# Shaping a nanobody against bacterial 5-hydroxyisourate hydrolase

The target, 5-hydroxyisourate hydrolase: MSKISTHALDLTRGRPAAGLGVRLLHQGKLLTEITTNADGRSEAPLALDPATGDYQIEFSVGPYYRQLGIDSPFLETVPIAFRVTAGESYHIPLSFTPWAYSTYRGS

The starting nanobody: QVQLAETGGGLVQPGGARTLSCAASESADGFNVTGWYRQAPGKPRELVAEILKTGYEVYGDSLKGRFTISRDNAANTVNLQMNNLAPEDTALYYCNAFRFQEYRANDYWGQGTQVTVSS

Folding the sequences together gives this model.
Amino acid sequence: MSKISTHALDLTRGRPAAGLGVRLLHQGKLLTEITTNADGRSEAPLALDPATGDYQIEFSVGPYYRQLGIDSPFLETVPIAFRVTAGESYHIPLSFTPWAYSTYRGS
Amino acid sequence: QVQLAETGGGLVQPGGARTLSCAASESADGFNVTGWYRQAPGKPRELVAEILKTGYEVYGDSLKGRFTISRDNAANTVNLQMNNLAPEDTALYYCNAFRFQEYRANDYWGQGTQVTVSS
């Protein structure tokens, strides 16, 4: 079973980002919306056996930091667009502060 | 300076309950996150529960439902209610507070309180 998954790391705290809103879109349509758990992950994969095509993960960084009482005046929603080939798995982690983020295709 | 003091540890029977309390030397509403970690012998320290400034609660895996975190701003405490305790819950329990202020990130730790679940 192939999947799309994520892992979020809050670099301001140096901890997984728990309580972070995450949305997965396929060709502009919402497929999945979750809130990350204590490990900064979704409880289930964001998608199972995803079809070939264009996807986007959206991370609600602004609302996340506001839950902590920390200003996030620059980053609000972080979109990461990527292409999927059916049969392959995609792990798309996010490391972030209110001012910067990074991502990559994990294994 | 910020001091965190844990109380409520001790010996408890399997299936029992216990409430841990953490008193802060400064106002609890000055922290962005407060909570509890634990460390059993030979294991890494792990998150038990934490409460964010807005009141959002986070629980470690497999602890949700048995453990409840709460914040009492009038008493300036963060409390951990632990139910249905098992020997696997035997650990040193630490209070933790995180503050991000003026671009400084600070973690504060208590000395820990031992909870021992006997068979």

The target site offers two arginines, R13 and R15, beside T12; small residues at A18, G19 and A38; and a helix bearing Y64, Q67 and L68 that leads into G69 and I70. The nanobody's CDR2 lies against the helix and small residues, while CDR3 faces the arginines.

Every structure and outcome here is computed, and none is measured. Numbering runs sequentially along each chain, without an antibody scheme. Below, residues belong to the binder unless marked as the target's, and the parent sequence is the best design so far.

## 1. Positions 56 and 98

Does Y to W at position 56, with F to L at 98, raise affinity, lower it or leave it alone? Predicted affinity falls sharply. In the parent sequence, Y56 rests on target G19 and Q67, and F98 on target R13. The variant cannot be placed reliably, so there are no new contacts to explain the loss.

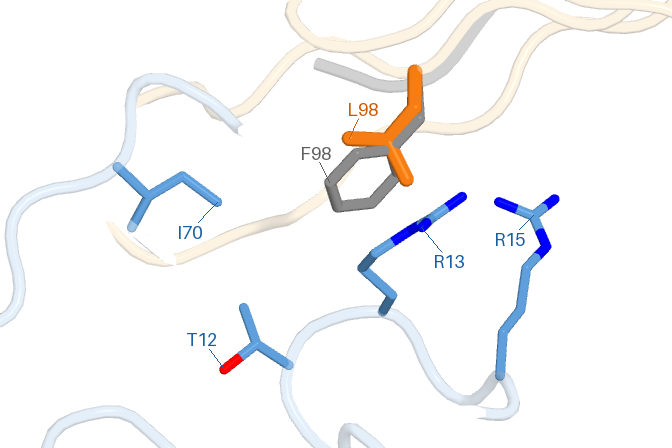
F to L at position 98, with the old side chain gray, the new one orange, and target T12, R13, R15 and I70 blue. The close-ups each come from a single predicted structure, whose polar contacts are dashed; the discussion ignores those that don't recur across predictions.

## 2. Positions 32 and 58

After N to M at position 32 and V to F at 58, how does binding compare with the parent sequence? It is predicted to be far worse. M32 loses the hydrogen bond to the target L68 backbone, and F58 trades target A38 for G19. Binder K53 and T54 both lose backbone bonds to target Q67, suggesting that added bulk displaces CDR2.

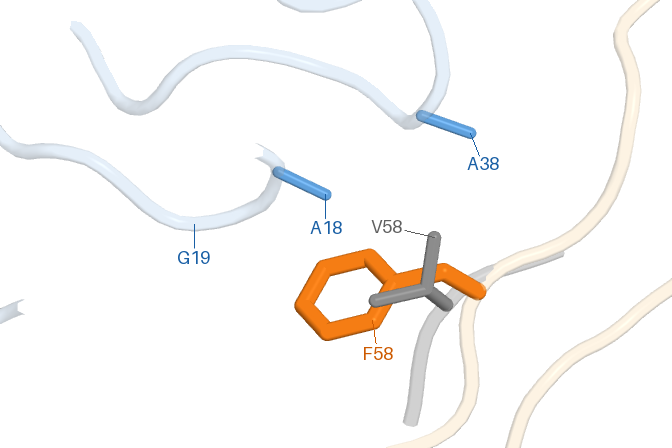
V to F at position 58, beside target A18, G19 and A38.

## 3. Positions 52 and 54

Should we expect L to I at position 52 and T to V at 54 to boost binding? No, expect a decline. I52 still touches target Q67 and L68, but V54 loses both hydrogen bonds to target Q67, and binder K53 loses its own. Similar shapes apparently do not guarantee the same backbone pairing.

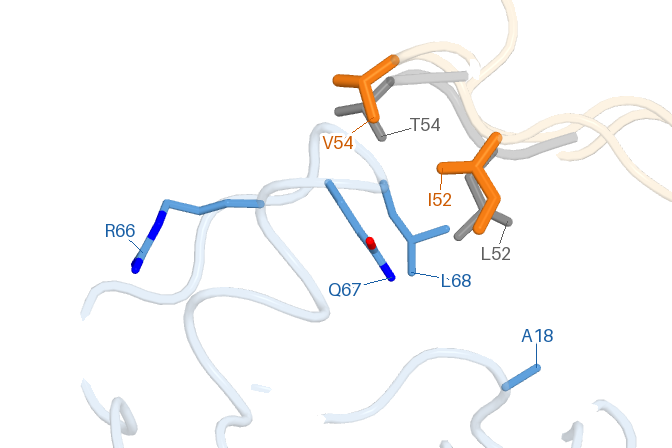
L to I at position 52 and T to V at 54, near target Q67 and L68.

## 4. Positions 56, 59, 98 and 105

How would you classify Y to F at positions 56 and 59, F to Q at 98 and A to E at 105? The set is predicted to reduce affinity. Q98 gains hydrogen bonds to target R13, but F56 only grazes target G19 and Q67. F59 stays marginal and E105 finds no lasting partner. The new bonds seem insufficient to offset the other changes.

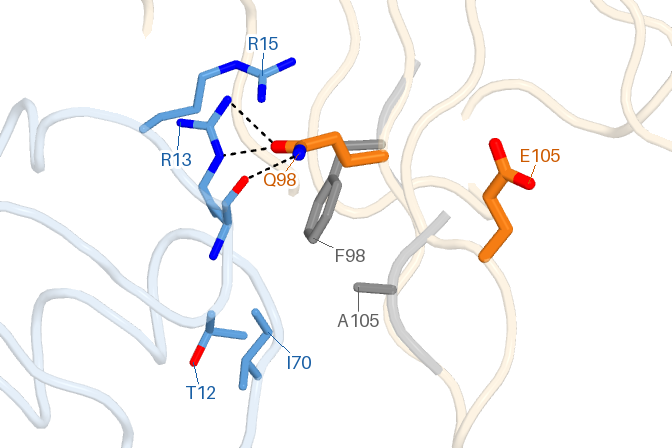
F to Q at position 98 and A to E at 105, near target T12, R13 and R15.

## 5. Positions 56, 96, 98 and 107

How does the binder fare after Y to F at position 56, N to I at 96, F to Y at 98 and D to L at 107? Modelled binding is much weaker. Y98 bonds to the target T12 backbone, but F56 loses target Q67, and neither I96 nor L107 holds target R15. Removing D107's salt bridge to that arginine is a plausible cost.

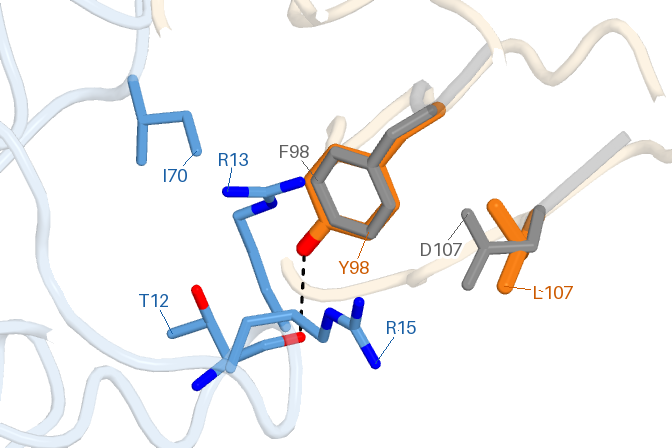
F to Y at position 98 and D to L at 107, near target T12, R13 and R15.

## 6. Positions 32, 50, 52 and 56

Will N to Y at position 32, E to L at 50, L to Q at 52 and Y to F at 56 help? No, expect a steep decline. No dependable complex emerges. Leucine cannot reproduce E50's salt bridge with target R13, but the other edits all alter residues that touched the target helix, so the cause stays open.

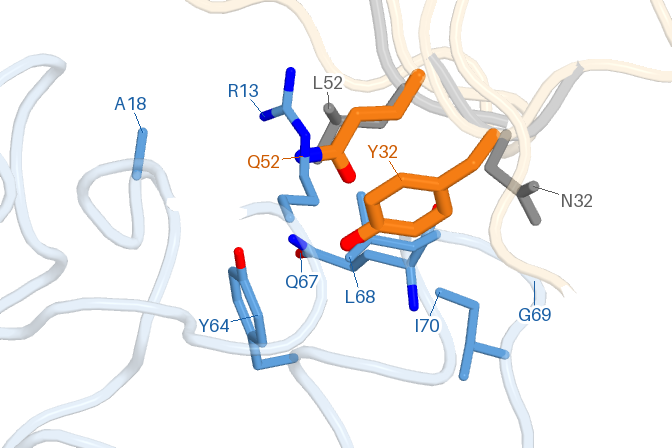
N to Y at position 32 and L to Q at 52, laid onto the parent sequence's pose near target Q67 and L68.

## 7. Positions 100 and 107

Is F to S at position 100, with D to E at 107, favorable, unfavorable or neutral? Unfavorable, by prediction. E107 preserves the salt bridge with target R15, while S100 keeps target I70 but loses T12. Serine is probably too short to span both, although its effect is not isolated.

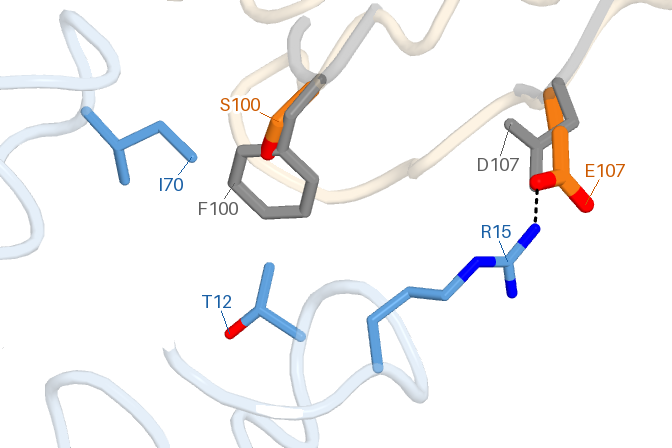
F to S at position 100 and D to E at 107, near target T12, R15 and I70.

## 8. Positions 30 and 54

Following G to S at position 30 and T to N at 54, how does binding compare? It is predicted to be better, and both edits enter the parent sequence. Position 30 has no stable target contact before or after. N54 keeps the backbone pairing and packing with target Q67 but drops threonine's additional hydrogen bond. These contacts do not explain the gain.

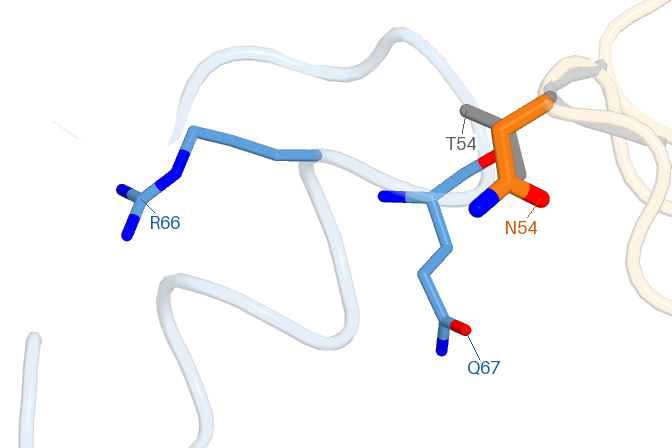
T to N at position 54, beside target R66 and Q67.

## 9. Positions 52 and 105

Should L to R at position 52 and A to I at 105 strengthen binding? No, expect about the same, so neither is kept. R52 adds hydrogen bonds to target A18 and Q67 but brings positive charge near target R13, and these effects may cancel. I105, like alanine, only brushes target T12.

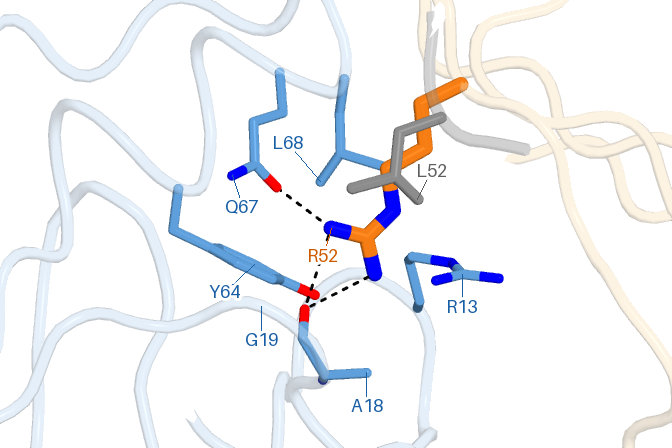
L to R at position 52, among target R13, A18, Q67 and L68.

## 10. Positions 52 and 58

Which way, if any, do L to F at position 52 and V to E at 58 move affinity? Computed affinity goes down. F52 touches the same target residues as leucine, and E58 adds a bond to the target A38 backbone. However, binder K53 loses its backbone bond to target Q67, and a charge against the target's two alanines may be costly.

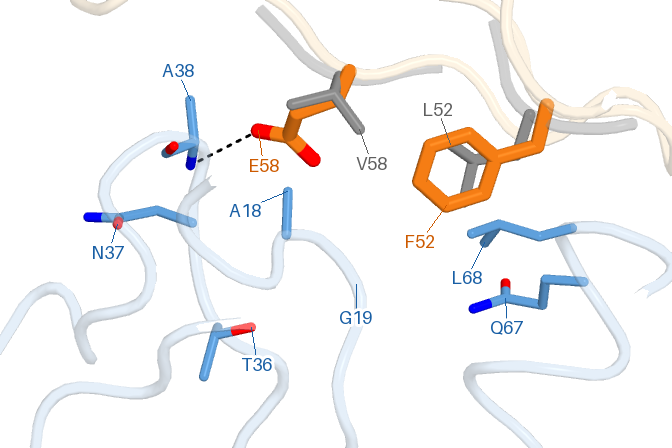
L to F at position 52 and V to E at 58, near target A18, A38, Q67 and L68.

## 11. Positions 52 and 58

With L to Y at position 52 and V to I at 58, where does the variant stand? It is predicted to bind better, and both edits carry forward. Y52 retains target Q67 and L68, adds target A18 and Y64, and hydrogen bonds to that alanine's backbone. I58 still covers target A18 and A38. Tyrosine plausibly supplies a bond like R52's without the repulsion, though isoleucine may share the credit.

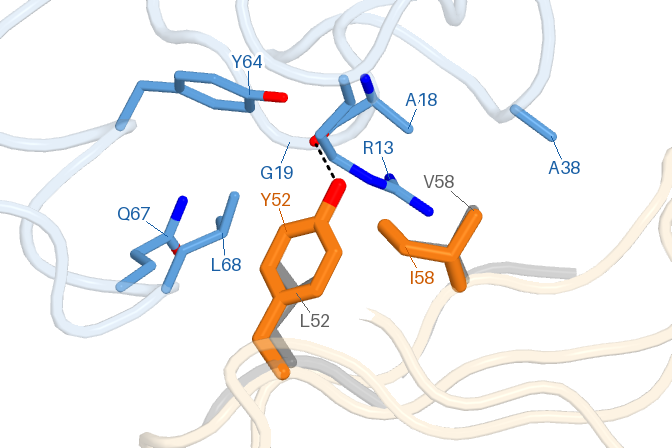
L to Y at position 52 and V to I at 58, near target A18, A38, Y64 and Q67.

## 12. Positions 52, 56, 98 and 100

Is a boost likely from Y to N at position 52, Y to L at 56, F to T at 98 and F to H at 100? No, expect a large drop. N52 loses target A18 and Y64, L56 loses target G19, and T98 scarcely reaches the target arginines. H100 keeps its partners. New hydrogen bonds appear, but seemingly cannot replace so much packing.

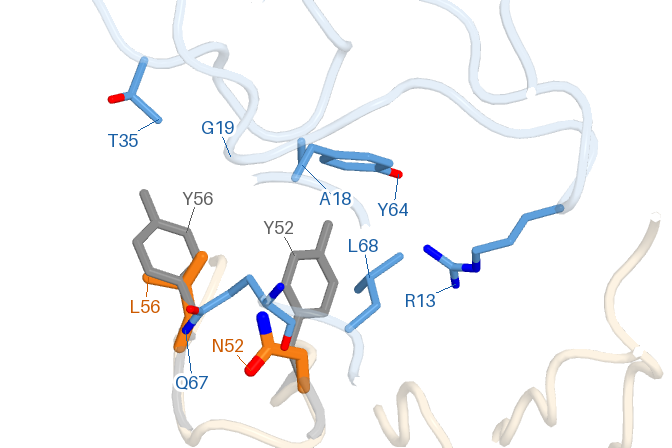
Y to N at position 52 and Y to L at 56, near target A18, G19, Y64 and Q67.

## 13. Positions 98 and 107

Does F to Y at position 98, with D to A at 107, enhance, reduce or preserve affinity? A reduction is predicted. Y98 stays on target R13 but leaves T12, and A107 forfeits the salt bridge to target R15. This echoes variant 5 and suggests the acid matters, although both variants also carry Y98.

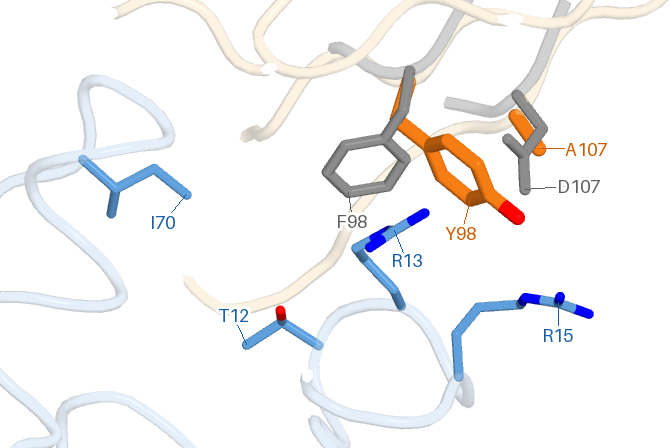
F to Y at position 98 and D to A at 107, near target T12, R13 and R15.

## 14. Positions 53, 56, 58 and 59

What becomes of binding after K to R at position 53, Y to G at 56, I to V at 58 and Y to N at 59? It is computed to be far weaker. R53 loses the backbone bond to target Q67 and the packing against target L68. G56, lacking a side chain, hardly meets the target and may loosen the loop. Contacts at 58 and 59 are unchanged.

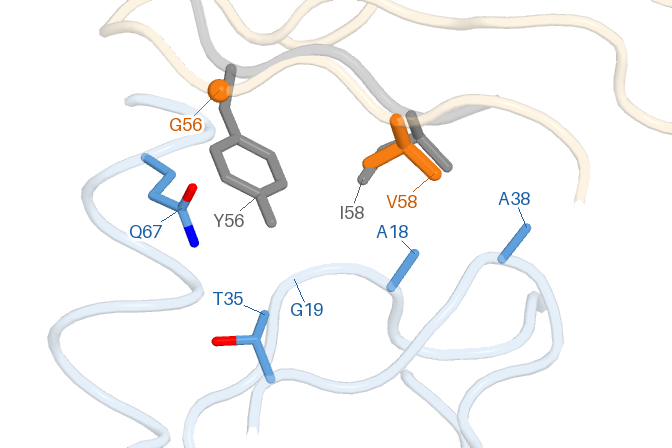
I to V at position 58 and Y to G at 56, near target A18, G19, A38 and Q67.

## 15. Positions 52, 54, 59 and 100

Would you expect a gain from Y to D at position 52, N to D at 54, Y to H at 59 and F to Y at 100? The prediction is a heavy loss. D52 exchanges tyrosine's broad contacts for a hydrogen bond to target Q67, while D54 loses its backbone pairing there. H59 and Y100 keep their predecessors' contacts. Acids appear poorly suited to the target helix.

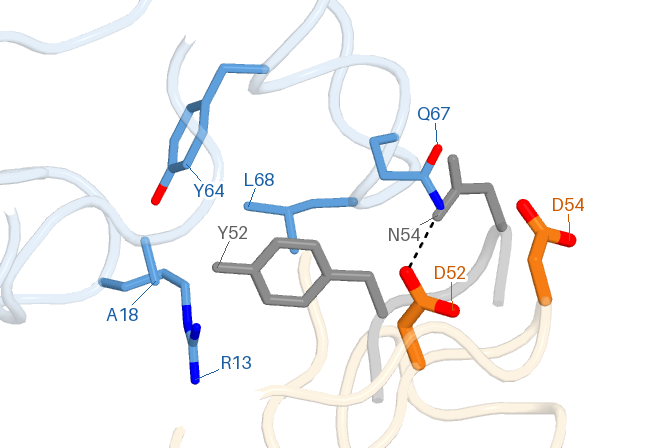
Y to D at position 52 and N to D at 54, near target A18, Y64, Q67 and L68.

## 16. Positions 50, 54, 56 and 98

How should we class E to W at position 50, N to W at 54, Y to F at 56 and F to V at 98? They greatly reduce predicted affinity. The variant has no trustworthy placement, so we can only suspect crowding by the tryptophans or, as in variant 6, loss of E50's salt bridge to target R13.

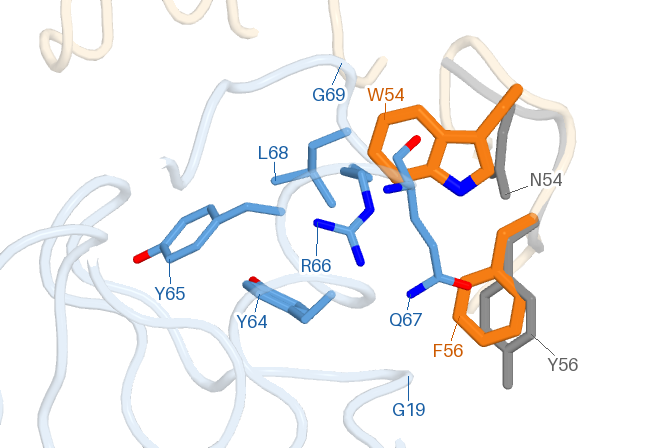
Y to F at position 56 and N to W at 54, laid onto the parent sequence's pose near target G19 and Q67.

## 17. Positions 32 and 52

After N to T at position 32 and Y to P at 52, how does the binder compare? Expect much poorer binding. T32 retains only target I70, and P52 only target L68. Proline lacks tyrosine's reach and constrains the backbone, which may be why neighboring K53 loses its hold on target Q67 and L68.

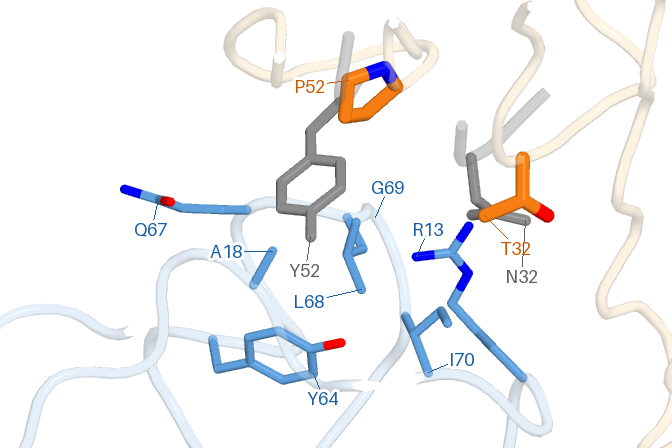
Y to P at position 52 and N to T at 32, near target Q67, L68 and I70.

## 18. Positions 52 and 54

Should Y to H at position 52 and N to L at 54 improve binding? No, a decline is predicted. L54 preserves the backbone pairing with target Q67, though binder K53 loses its own. H52 keeps target Q67 and L68 but misses A18 and Y64, suggesting that the smaller ring cannot bridge this surface.

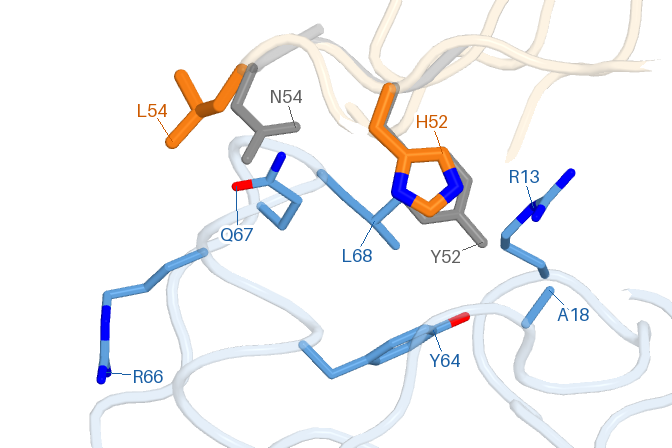
Y to H at position 52 and N to L at 54, near target A18, Y64, Q67 and L68.

## 19. Positions 56, 98, 100 and 105

Are Y to L at position 56, F to E at 98, F to Y at 100 and A to M at 105 together helpful, harmful or neutral? They are predicted to enhance affinity, and all are kept. Where F98 lay against target T12 and R13, E98 forms salt bridges with target R13 and R15. M105 now covers target T12 and R13, perhaps replacing the ring's packing. Y100 holds target T12 and I70, and binder Y103 gains target W99. Together these gains appear to outweigh L56's fainter contact with target G19 and Q67.

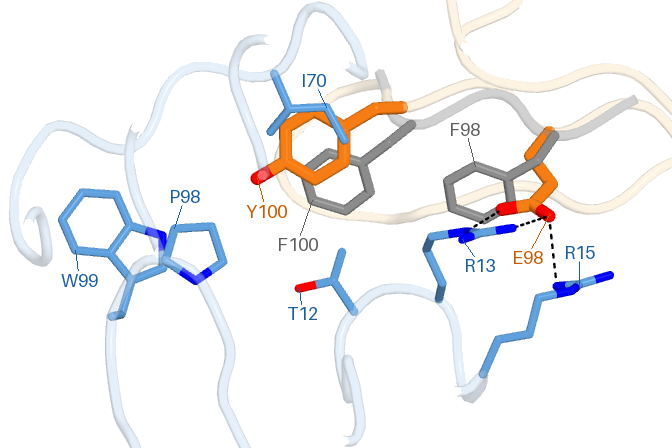
F to E at position 98 and F to Y at 100, near target T12, R13, R15 and I70.

## What this target wants

Variant 19 is the best design overall, with a confidently modelled interface and far better predicted binding than the start.

Its sequence: QVQLAETGGGLVQPGGARTLSCAASESADSFNVTGWYRQAPGKPRELVAEIYKNGLEIYGDSLKGRFTISRDNAANTVNLQMNNLAPEDTALYYCNAERYQEYRMNDYWGQGTQVTVSS

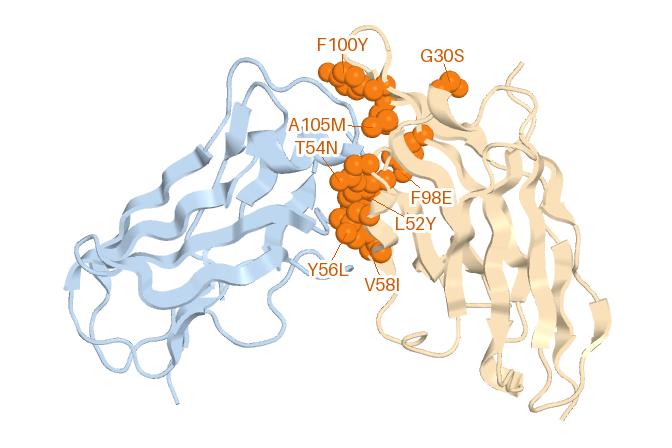
The final complex, with the target pale blue, the binder pale orange and side chains that differ from the start as orange spheres.

The predictions favor acids facing target R13 and R15, supplied by binder E50, E98 and D107 and supported by hydrogen bonds from Y37 and N96. Nearby, they favor a large aromatic residue at 100 spanning target T12 and I70, and a long, flexible nonpolar side chain at 105.

Along the target helix, they favor tyrosine at 52, which combines broad packing with a bond to the target A18 backbone. Binder N32 and N54 bond to the backbone of target L68 and Q67 respectively, while a moderate aliphatic residue at 58 covers target A18 and A38. Position 56 can give up its ring, at least alongside gains elsewhere.

The predictions discourage removing the acids at 50 or 107, adding acids at 52, 54 or 58, shrinking 52 or 100, and disturbing CDR2's fit against target Q67. Because every variant combines edits, each of these preferences remains an inference.